# A four-stranded minibinder against a Solanum F-box associated protein

The target is an F-box associated domain-containing protein from Solanum, possibly just one domain of it: MTEAFFKAAIYSLNSDSWKTLEDFKPGVSYCGSAKFVNRKVHWITKHRHCWGITSIDLVDEKWGKVELPSDIKEGGLKLGLLGSDLSVLCNNDERTHSDVWVMKEYGVKASWTKLYTITYPENYNLSPPLFTYNKGEILLAFKSTFAIYDPKNDSITYPEVPNVEVTSIYEYMDVELFIESLVCPDLPNED

The starting design is a minibinder of 63 residues: SLRIDITLRRGKDANGRTVLKADATVSDDDVPVEVLDVVVDEENGLIVILIRVDASARRRRRR

Folding the sequences together gives this model.
């Protein structure tokens, strides 16, 4: 089986300079979008059928690992942040519900806590969605739709886009737009 | 050692929104490389680019 390795490059806006990490982990497959928490960048990764979280510590510039909750055995994972806490959404095999886990104490595997089980009335959950808190609810962004989970009533709704609560999805996207504006003022366009 | 050159640029995601993109090239054009993610640490003004390099799947001929 042919395997690849990962490299990470770090660009400093203040010094206009590049660094590269020399560490790499052959056979690690990257899955999903990164999350920044506790001064580290995190990704869901898979190595030889084992799921995990791989990290880069931006202070010491080293690769690291964060363990997943022990109950997670299958794929269908999405990394997220709930508030400032590292979180994982995990679909069950039948795609009928998602469990939402939060790491209440960063780096402590035993602190993983399953906060919610979101049950879907229809099979719209083909892949794990992006997720975030908004006003005591969880916004879920799928490829072509979004949903709102209300933990107080244990209910899910699928409002029509875009006139409702899309602002919280946009706040998530606004963070990325701010990053782009900060990074892109002096960079060449795609053209 | 393998040299990797990275260029940052503005791009569009699948929804047409402006995002930061990175392109990576290697000194050996036959080694496949892919930018997997671009992450910004706003607090420290850092951009982290995650790159997959597949040296074991080296292309046999220049395209």
């Amino acid at each position: 089986m042919t395997e690849a390795f990962f490299k990470a490059a770090i660009y400093s806006l203040n010094s206009d300079s590049w660094k590269t990490l020399e560490d790499f982990k052959p056979g690690v497959s990257y899955c999903g979008s990164a999350k920044f928490v506790n001064r580290k960048v995190h990704w869901i990764t898979k190595h030889r059928h084992c799921w995990g979280i791989t990290s880069i510590d931006l202070v010491d510039e080293k690769w690291g690992k964060v363990e997943l909750p022990s109950d997670i055995k299958e794929g269908g994972l999405k990394l997220g942040l709930l508030g400032s806490d590292l979180s994982v959404l995990c679909n069950n095999d039948e795609r009928t519900h998602s469990d939402v886990w939060v790491m209440k104490e960063y780096g402590v595997k035993a602190s993983w806590t399953k906060l919610y089980t979101i049950t879907y009335p229809e099979n719209y959950n083909l892949s794990p969605p992006l997720f975030t808190y908004n006003k005591g609810e969880i916004l879920l962004a799928f490829k072509s739709t979004f949903a709102i989970y209300d933990p107080k009533n244990d209910s899910i709704t699928y409002p029509e886009v875009p006139n409702v609560e899309v602002t919280s999805i946009y706040e998530y996207m606004d963070v990325e737009l701010f990053i782009e504006s900060l990074v892109c003022p002096d960079l060449p366009n795609e053209d | 050692s393998l040299r990797i050159d990275i260029t940052l640029r503005r791009g569009k995601d699948a929804n047409g929104r402006t995002v930061l993109k990175a392109d990576a090239t290697v000194s050996d054009d036959d080694v496949p490389v892919e930018v997997l993610d671009v992450v910004v640490d706003e607090e420290n003004g850092l951009i982290v680019i995650l790159i997959r390099v597949d040296a074991s799947a080296r292309r046999r001929r220049r395209r």

The site centres on a strand near the target's amino terminus. The binder's fourth strand pairs with it through backbone hydrogen bonds, from binder Gly45, Ile47, Ile49, Ile51 and Val53 to target Leu13, Tyr11, Ala9, Lys7 and Phe5, respectively. On one face of this shared sheet lie the target's Tyr11 and Trp18; on the other lie its Phe6, Tyr30, Phe36, Trp43 and Leu58.

Binding was never measured; every structure and effect described here is a computed prediction. Each variant is built on the best design so far, the incumbent, and compared with it.

## 1. T18V + D37M

Binder Thr18 has no lasting contact with the target, while Asp37, in the third strand, hydrogen bonds to target Trp43 and the backbone of Ala34. The pair is predicted to be strongly deleterious and is discarded. The model finds no reliable placement for the binder. Methionine cannot reproduce a carboxylate's hydrogen bonds, which is the likely cause, although T18V may contribute.

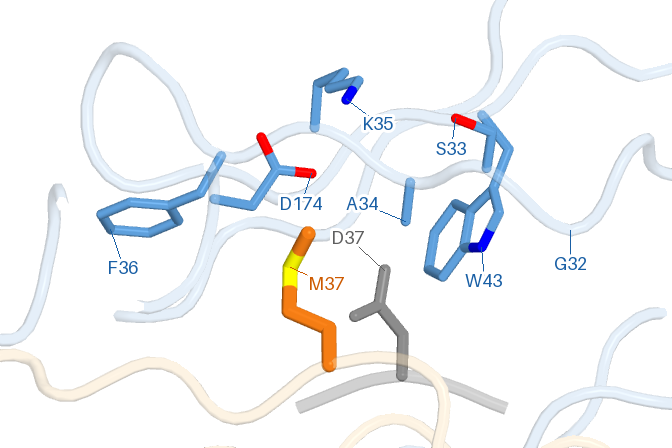
D37M beside target Ala34 and Trp43, with the old side chain in gray, the new one in orange and target residues in blue. These views use one predicted model apiece and draw its polar contacts as dashes; the text follows the consensus of the predictions, so the two can differ.

## 2. E42N

Binder Glu42 sits in a loop and makes no steady contact with the target. With asparagine here, the design is less likely to bind, by the model, and the incumbent stands. The arrangement of the complex becomes uncertain. The mutation removes a charge and shortens the side chain, but the contacts do not explain the loss.

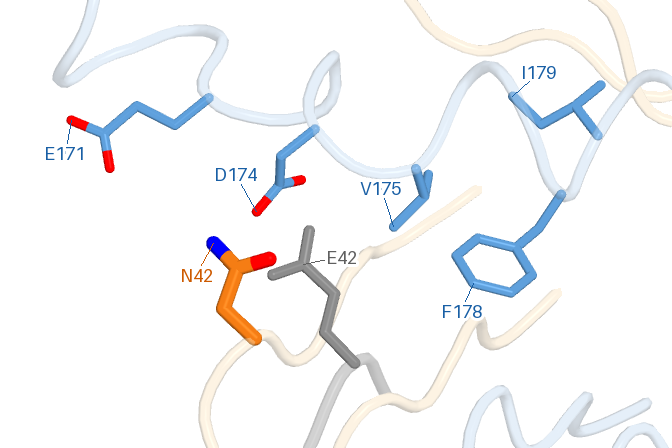
E42N with target Glu171, Asp174 and Phe178.

## 3. I6A + L8M + R10I + L50Q

In the binder's first strand, Ile6 rests against target Trp18, Leu8 meets Tyr11, Trp18 and Leu187, and Arg10 grazes the target's carboxy-terminal tail. Binder Leu50 lies among target Phe6, Tyr30, Trp43 and Trp63. The predicted effect is strongly negative, and nothing is kept. No dependable complex emerges. Alanine gives up nonpolar surface and glutamine brings an amide into an aromatic pocket; either could be costly, but the mutations cannot be separated.

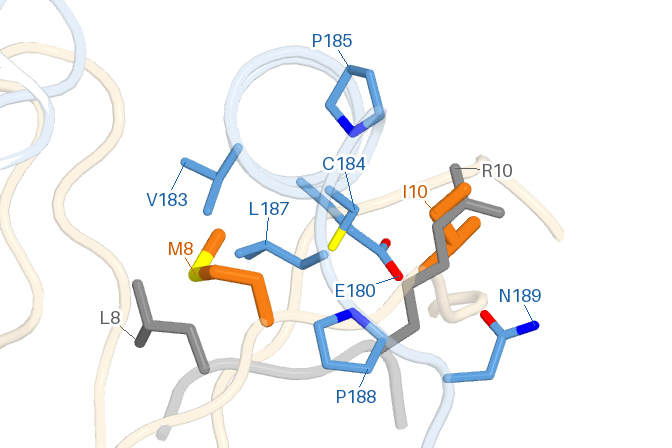
L8M and R10I, overlaid on the incumbent's pose, near target Pro185, Leu187 and Pro188.

## 4. D41V + A57E

Binder Asp41 ends the third strand against target Phe36 and Leu58, whereas Ala57 is a loop residue with no regular partner. This variant is much less likely to bind, by the model, and is dropped. Its position on the target is unresolved. Valine might seem to suit those nonpolar neighbours, so the contacts offer little explanation. Perhaps the aspartate supports the binder's adjacent turn, or the added glutamate is responsible.

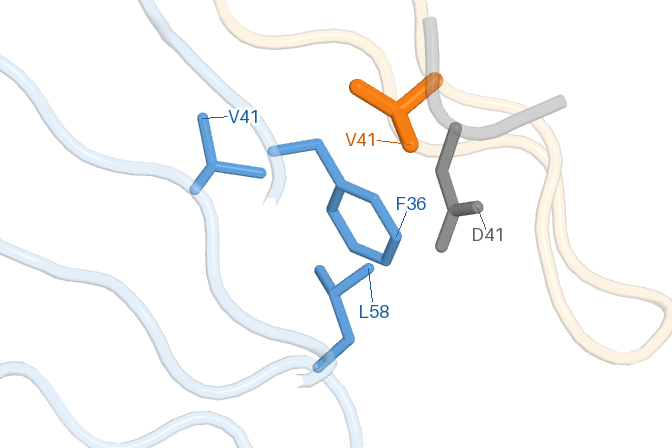
D41V with target Phe36, Val41 and Leu58.

## 5. R10K + R17E + I49Y + S56D

Binder Ile49 pairs with target Ala9 and leans on Trp18. The other three binder residues are peripheral: Arg10 brushes the target's tail, Arg17 its Tyr170 and Asp174, and Ser56 its Thr2 and Glu3. The combination is predicted to be deleterious and is set aside. The model cannot place it with confidence. Tyrosine may crowd target Trp18, and the new acidic groups may repel target Asp174 and Glu3.

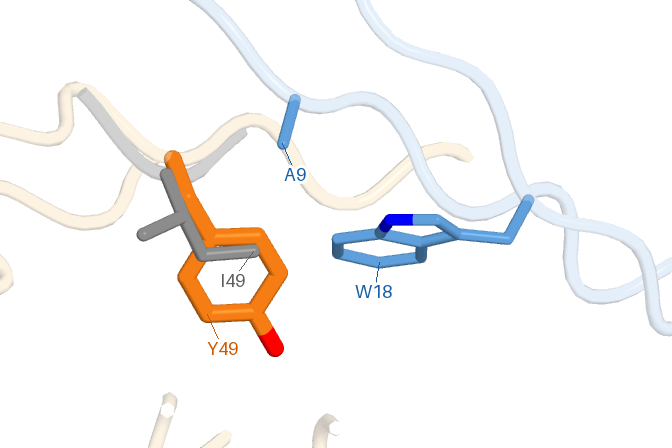
I49Y with target Ala9 and Trp18.

## 6. V40K + I51E

Binder Val40 has no consistent target contact, and Ile51 bonds through its backbone to target Lys7. The predicted effect is large and negative, so the incumbent remains. No trustworthy pose is obtained. Glutamate retains the backbone groups needed for pairing, but both mutations replace a β-branched, nonpolar residue with a charged one, which may destabilize the binder's own sheet.

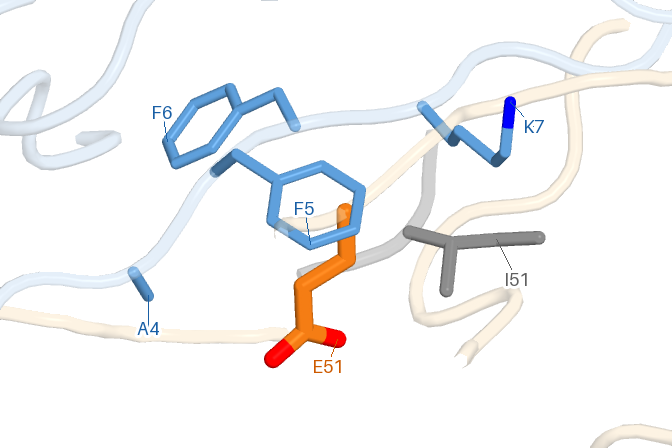
I51E, overlaid on the incumbent's pose, with target Phe5, Phe6 and Lys7.

## 7. R17Q + L50Y

Binder Arg17 only skims target Tyr170 and Asp174, while Leu50 occupies the pocket lined by target Phe6, Tyr30, Trp43 and Trp63. These mutations are predicted to be strongly deleterious and are not retained. The binder has no well-defined placement. Together with variant 3, this suggests that the pocket prefers a moderately sized aliphatic group to a polar or bulky one, though neither variant changes Leu50 alone.

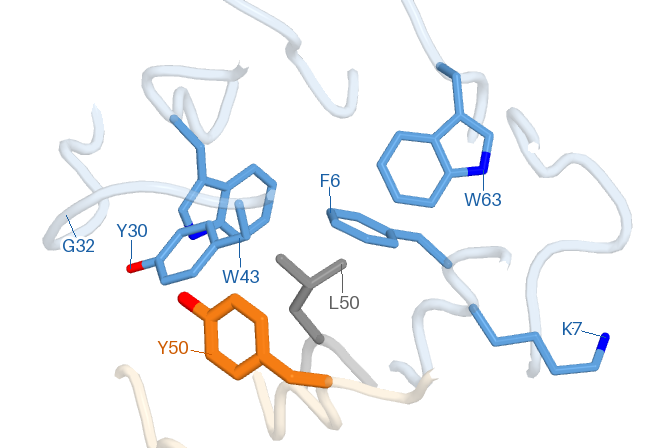
L50Y, overlaid on the incumbent's pose, among target Phe6, Tyr30, Trp43 and Trp63.

## 8. V48L + I49V

These binder neighbours point to opposite faces of the sheet, Val48 toward target Leu58 and Ile49 toward target Trp18. The pair is predicted to be strongly beneficial and becomes the incumbent.

Binder Leu48 now reaches target Trp43 as well as Leu58, and Val49 keeps both the bond to Ala9 and the contact with Trp18. As the binder resettles, its Leu46 gains target Val59, and its Leu50 exchanges target Phe6 for Ala8. The longer leucine plausibly fills space that valine left empty, although the smaller residue at 49 may also ease the fit.

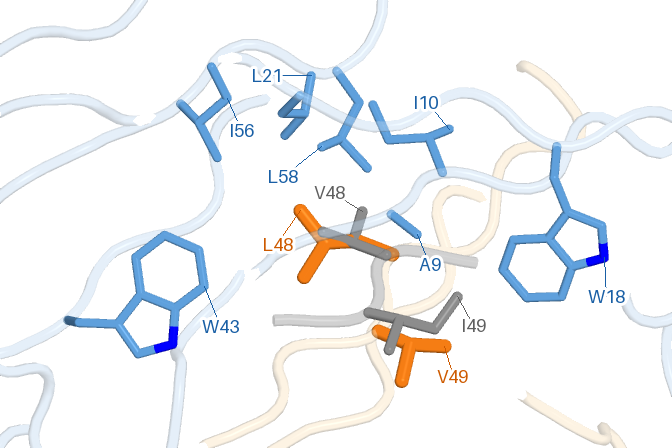
V48L and I49V with target Trp18, Trp43 and Leu58.

## 9. E42Q + V53A

Binder Glu42 now lightly brushes target Phe178, and Val53 meets target Phe5 with both backbone and side chain. The changes are predicted to be neutral and are not adopted. In a shifted pose, binder Gln42 grazes target Ser181 to Val183, Ala53 keeps both interactions with Phe5, and Ile4 picks up target Lys7. Strand pairing apparently survives a smaller side chain at 53, and the charge at 42 seems dispensable in this background.

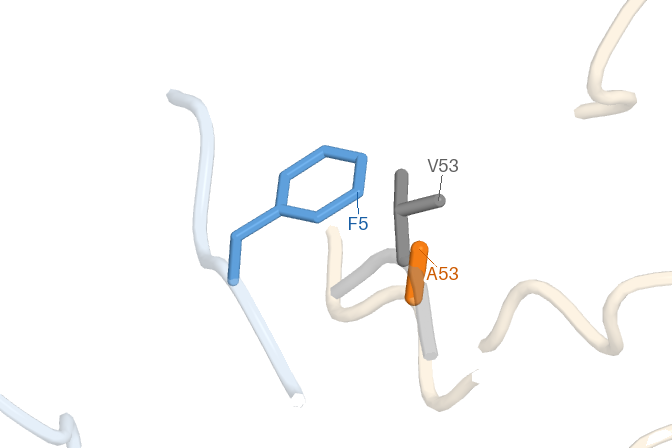
V53A with target Phe5.

## 10. N15F

Binder Asn15 lies in the loop between the first two strands, without a stable target contact. The phenylalanine variant is more likely to bind, by the model, and takes over as incumbent.

The ring settles against target Leu130, Phe131, Thr132, Leu139, Ala141 and Phe146. The binder moves, and its Leu8 loses target Tyr11. This single mutation earns the credit, probably because it covers a largely hydrophobic patch that a small amide does not suit.

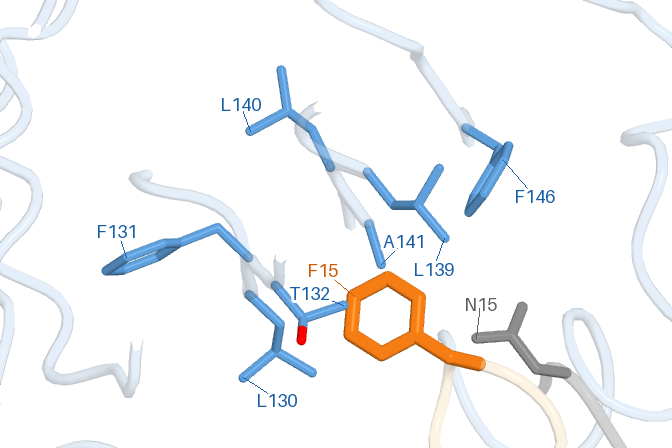
N15F, with the previous binder overlaid on the new pose, near target Leu130, Phe131, Leu139 and Phe146.

## 11. A14P + I47V

Binder Ala14 just reaches target Leu130 and Ala141, and Ile47 both pairs with and lies against target Tyr11. The predicted effect is negligible, leaving the incumbent in place. With some repositioning, binder Pro14 grazes target Ser168, and Val47 keeps its backbone bond but loses side-chain contact with Tyr11. Binder Leu8 regains that tyrosine, which may compensate.

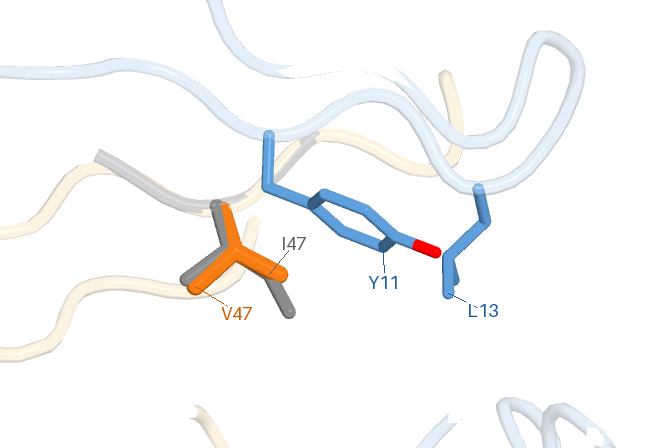
I47V with target Tyr11 and Leu13.

## 12. K21R + R52K

Binder Lys21 has no persistent target partner, while Arg52 lies across target Ala4 and Phe6. The variant is about as likely to bind, by the model, and is not kept. The pose adjusts, with binder Arg21 brushing target Ser168 and Lys52 keeping the arginine's contacts. Both swaps preserve a positive charge on a long stem, which probably explains the indifference.

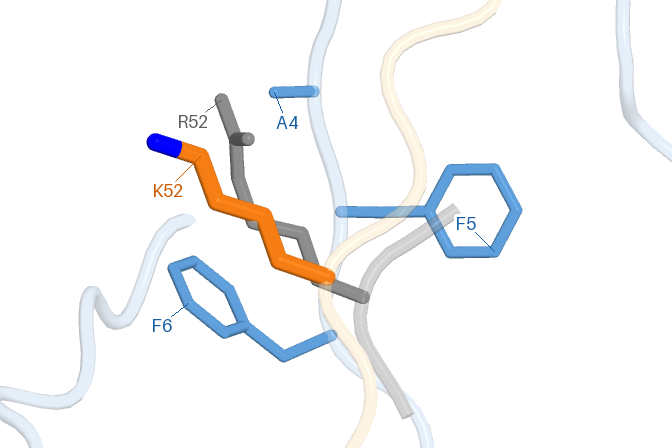
R52K with target Ala4, Phe5 and Phe6.

## 13. I47V

Binder Ile47, which bonds to the backbone of target Tyr11 and touches its side chain, is now changed alone. The mutation is predicted to be neutral, and the incumbent is unchanged. Valine preserves both interactions here, so isoleucine's extra carbon appears to add little.

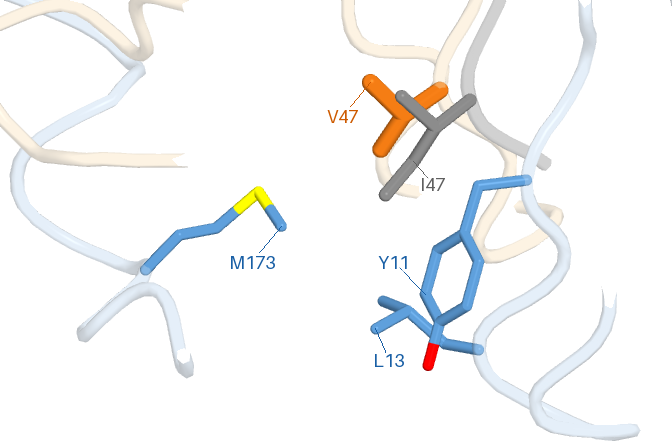
I47V with target Tyr11, Leu13 and Met173.

## 14. K12R

Binder Lys12, at the end of the first strand, makes glancing contact with target Glu165 and Ser168. The model predicts essentially no effect, and the lysine stays. In the variant, binder Arg12 rests on target Val166 and Arg10 forms a salt bridge with target Glu171, while Val53 loses side-chain contact with target Phe5. Gains and losses may cancel, and an exposed salt bridge is often worth little because water competes for both charges.

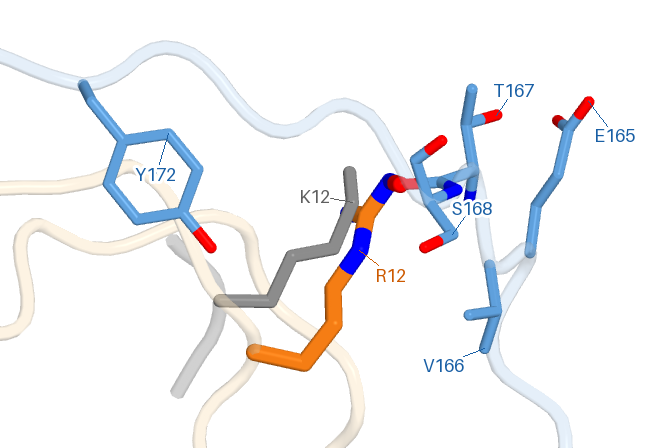
K12R with target Glu165, Val166 and Ser168.

## 15. R10P + I47V + V53F + A55P

In the incumbent, Arg10 has no steady target contact, Ile47 pairs with and touches target Tyr11, and Val53 does the same with target Phe5. Binder Ala55, just beyond the fourth strand, skims target Glu3. The predicted effect is positive, and all four mutations are carried forward.

Binder Phe53 keeps target Phe5 and adds Lys7, while Pro55 nestles against target Met1, Thr2 and Phe5. Binder Pro10 remains without a partner, and Val47 keeps its contacts. In the altered pose, binder Ile4, Ile6 and Leu8 gain target Trp18, Tyr11 and Leu13, respectively, but binder Phe15 loses target Leu130, Phe131 and Thr132. Fuller coverage of the target's amino terminus is a plausible source of the gain. I47V alone was neutral, but the other three are not isolated.

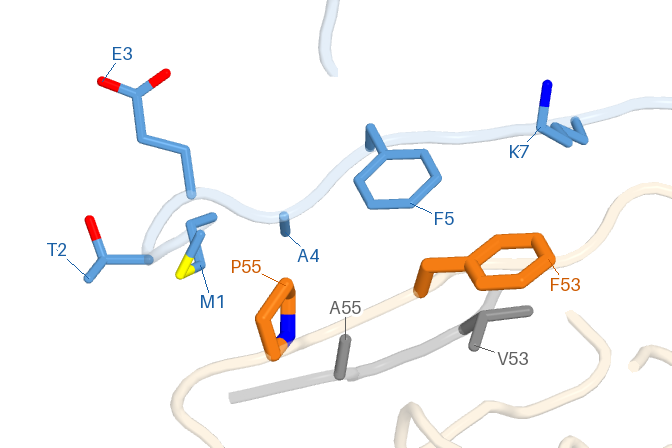
V53F and A55P with target Met1, Thr2, Phe5 and Lys7.

## 16. R52K

Binder Arg52 still lies against target Ala4 and Phe6. On its own, this mutation is predicted to be neutral, and arginine is retained. Lysine makes the same contacts, suggesting that the hydrocarbon stem matters more than the particular charged tip.

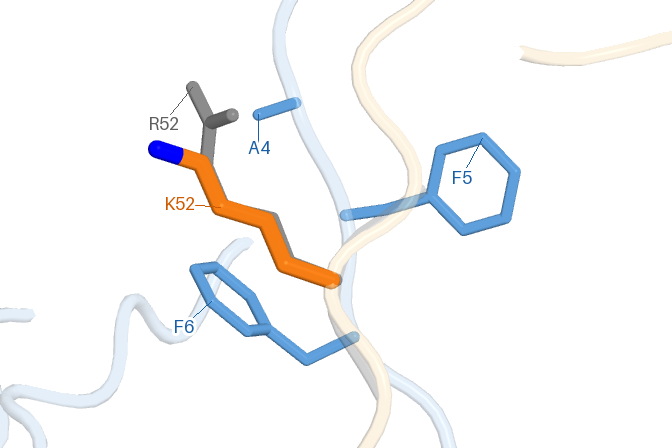
R52K beside target Ala4 and Phe6.

## What the target asks of a binder

The best design is variant 15, which carries R10P + N15F + I47V + V48L + I49V + V53F + A55P: SLRIDITLRPGKDAFGRTVLKADATVSDDDVPVEVLDVVVDEENGLVLVLIRFDPSARRRRRR

It is much more likely to bind than the starting design, by the model, and its interface is predicted with confidence.

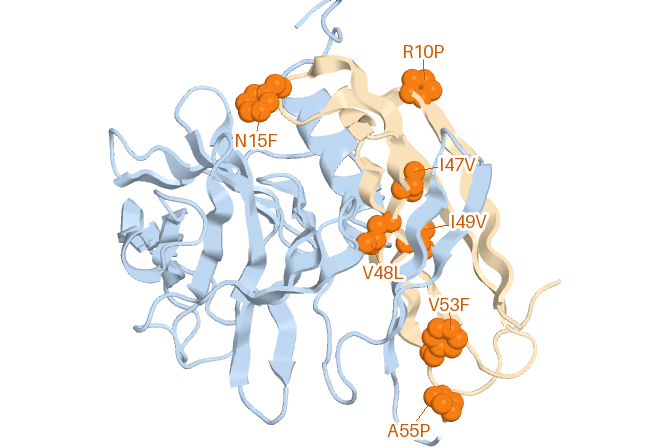
The final complex, with the target in pale blue, the binder in pale orange and the side chains that differ from the start as orange spheres.

The predictions favor a binder strand, here residues 45 to 53, paired with the target from Phe5 to Leu13 and flanked by well-fitted nonpolar side chains. On one face, binder leucines at 46, 48 and 50 cover target Ile10, Tyr30, Trp43 and Leu58, while binder Asp37 hydrogen bonds to target Trp43 and the backbone of Ser33 and Ala34. On the other, binder Ile4, Ile6, Val47 and Val49 supply compact aliphatic groups for target Tyr11 and Trp18.

At the strand's end, the preferred design covers target Phe5 with its Phe53 and Pro55, and either arginine or lysine serves at 52. Phenylalanine at binder position 15 is favored when introduced, although its contacts are not among those that stand out in the final interface. Binder Asp13 ends up near the like-charged target Glu180, a possible liability that remains untested.

The predictions argue against asparagine at binder position 42, at least in the starting design. More tentatively, since these changes came with others, they disfavor replacing the binder's Asp37 or Asp41 with nonpolar residues, placing tyrosine at 49 or 50, and introducing polar or charged groups at 50 or 51.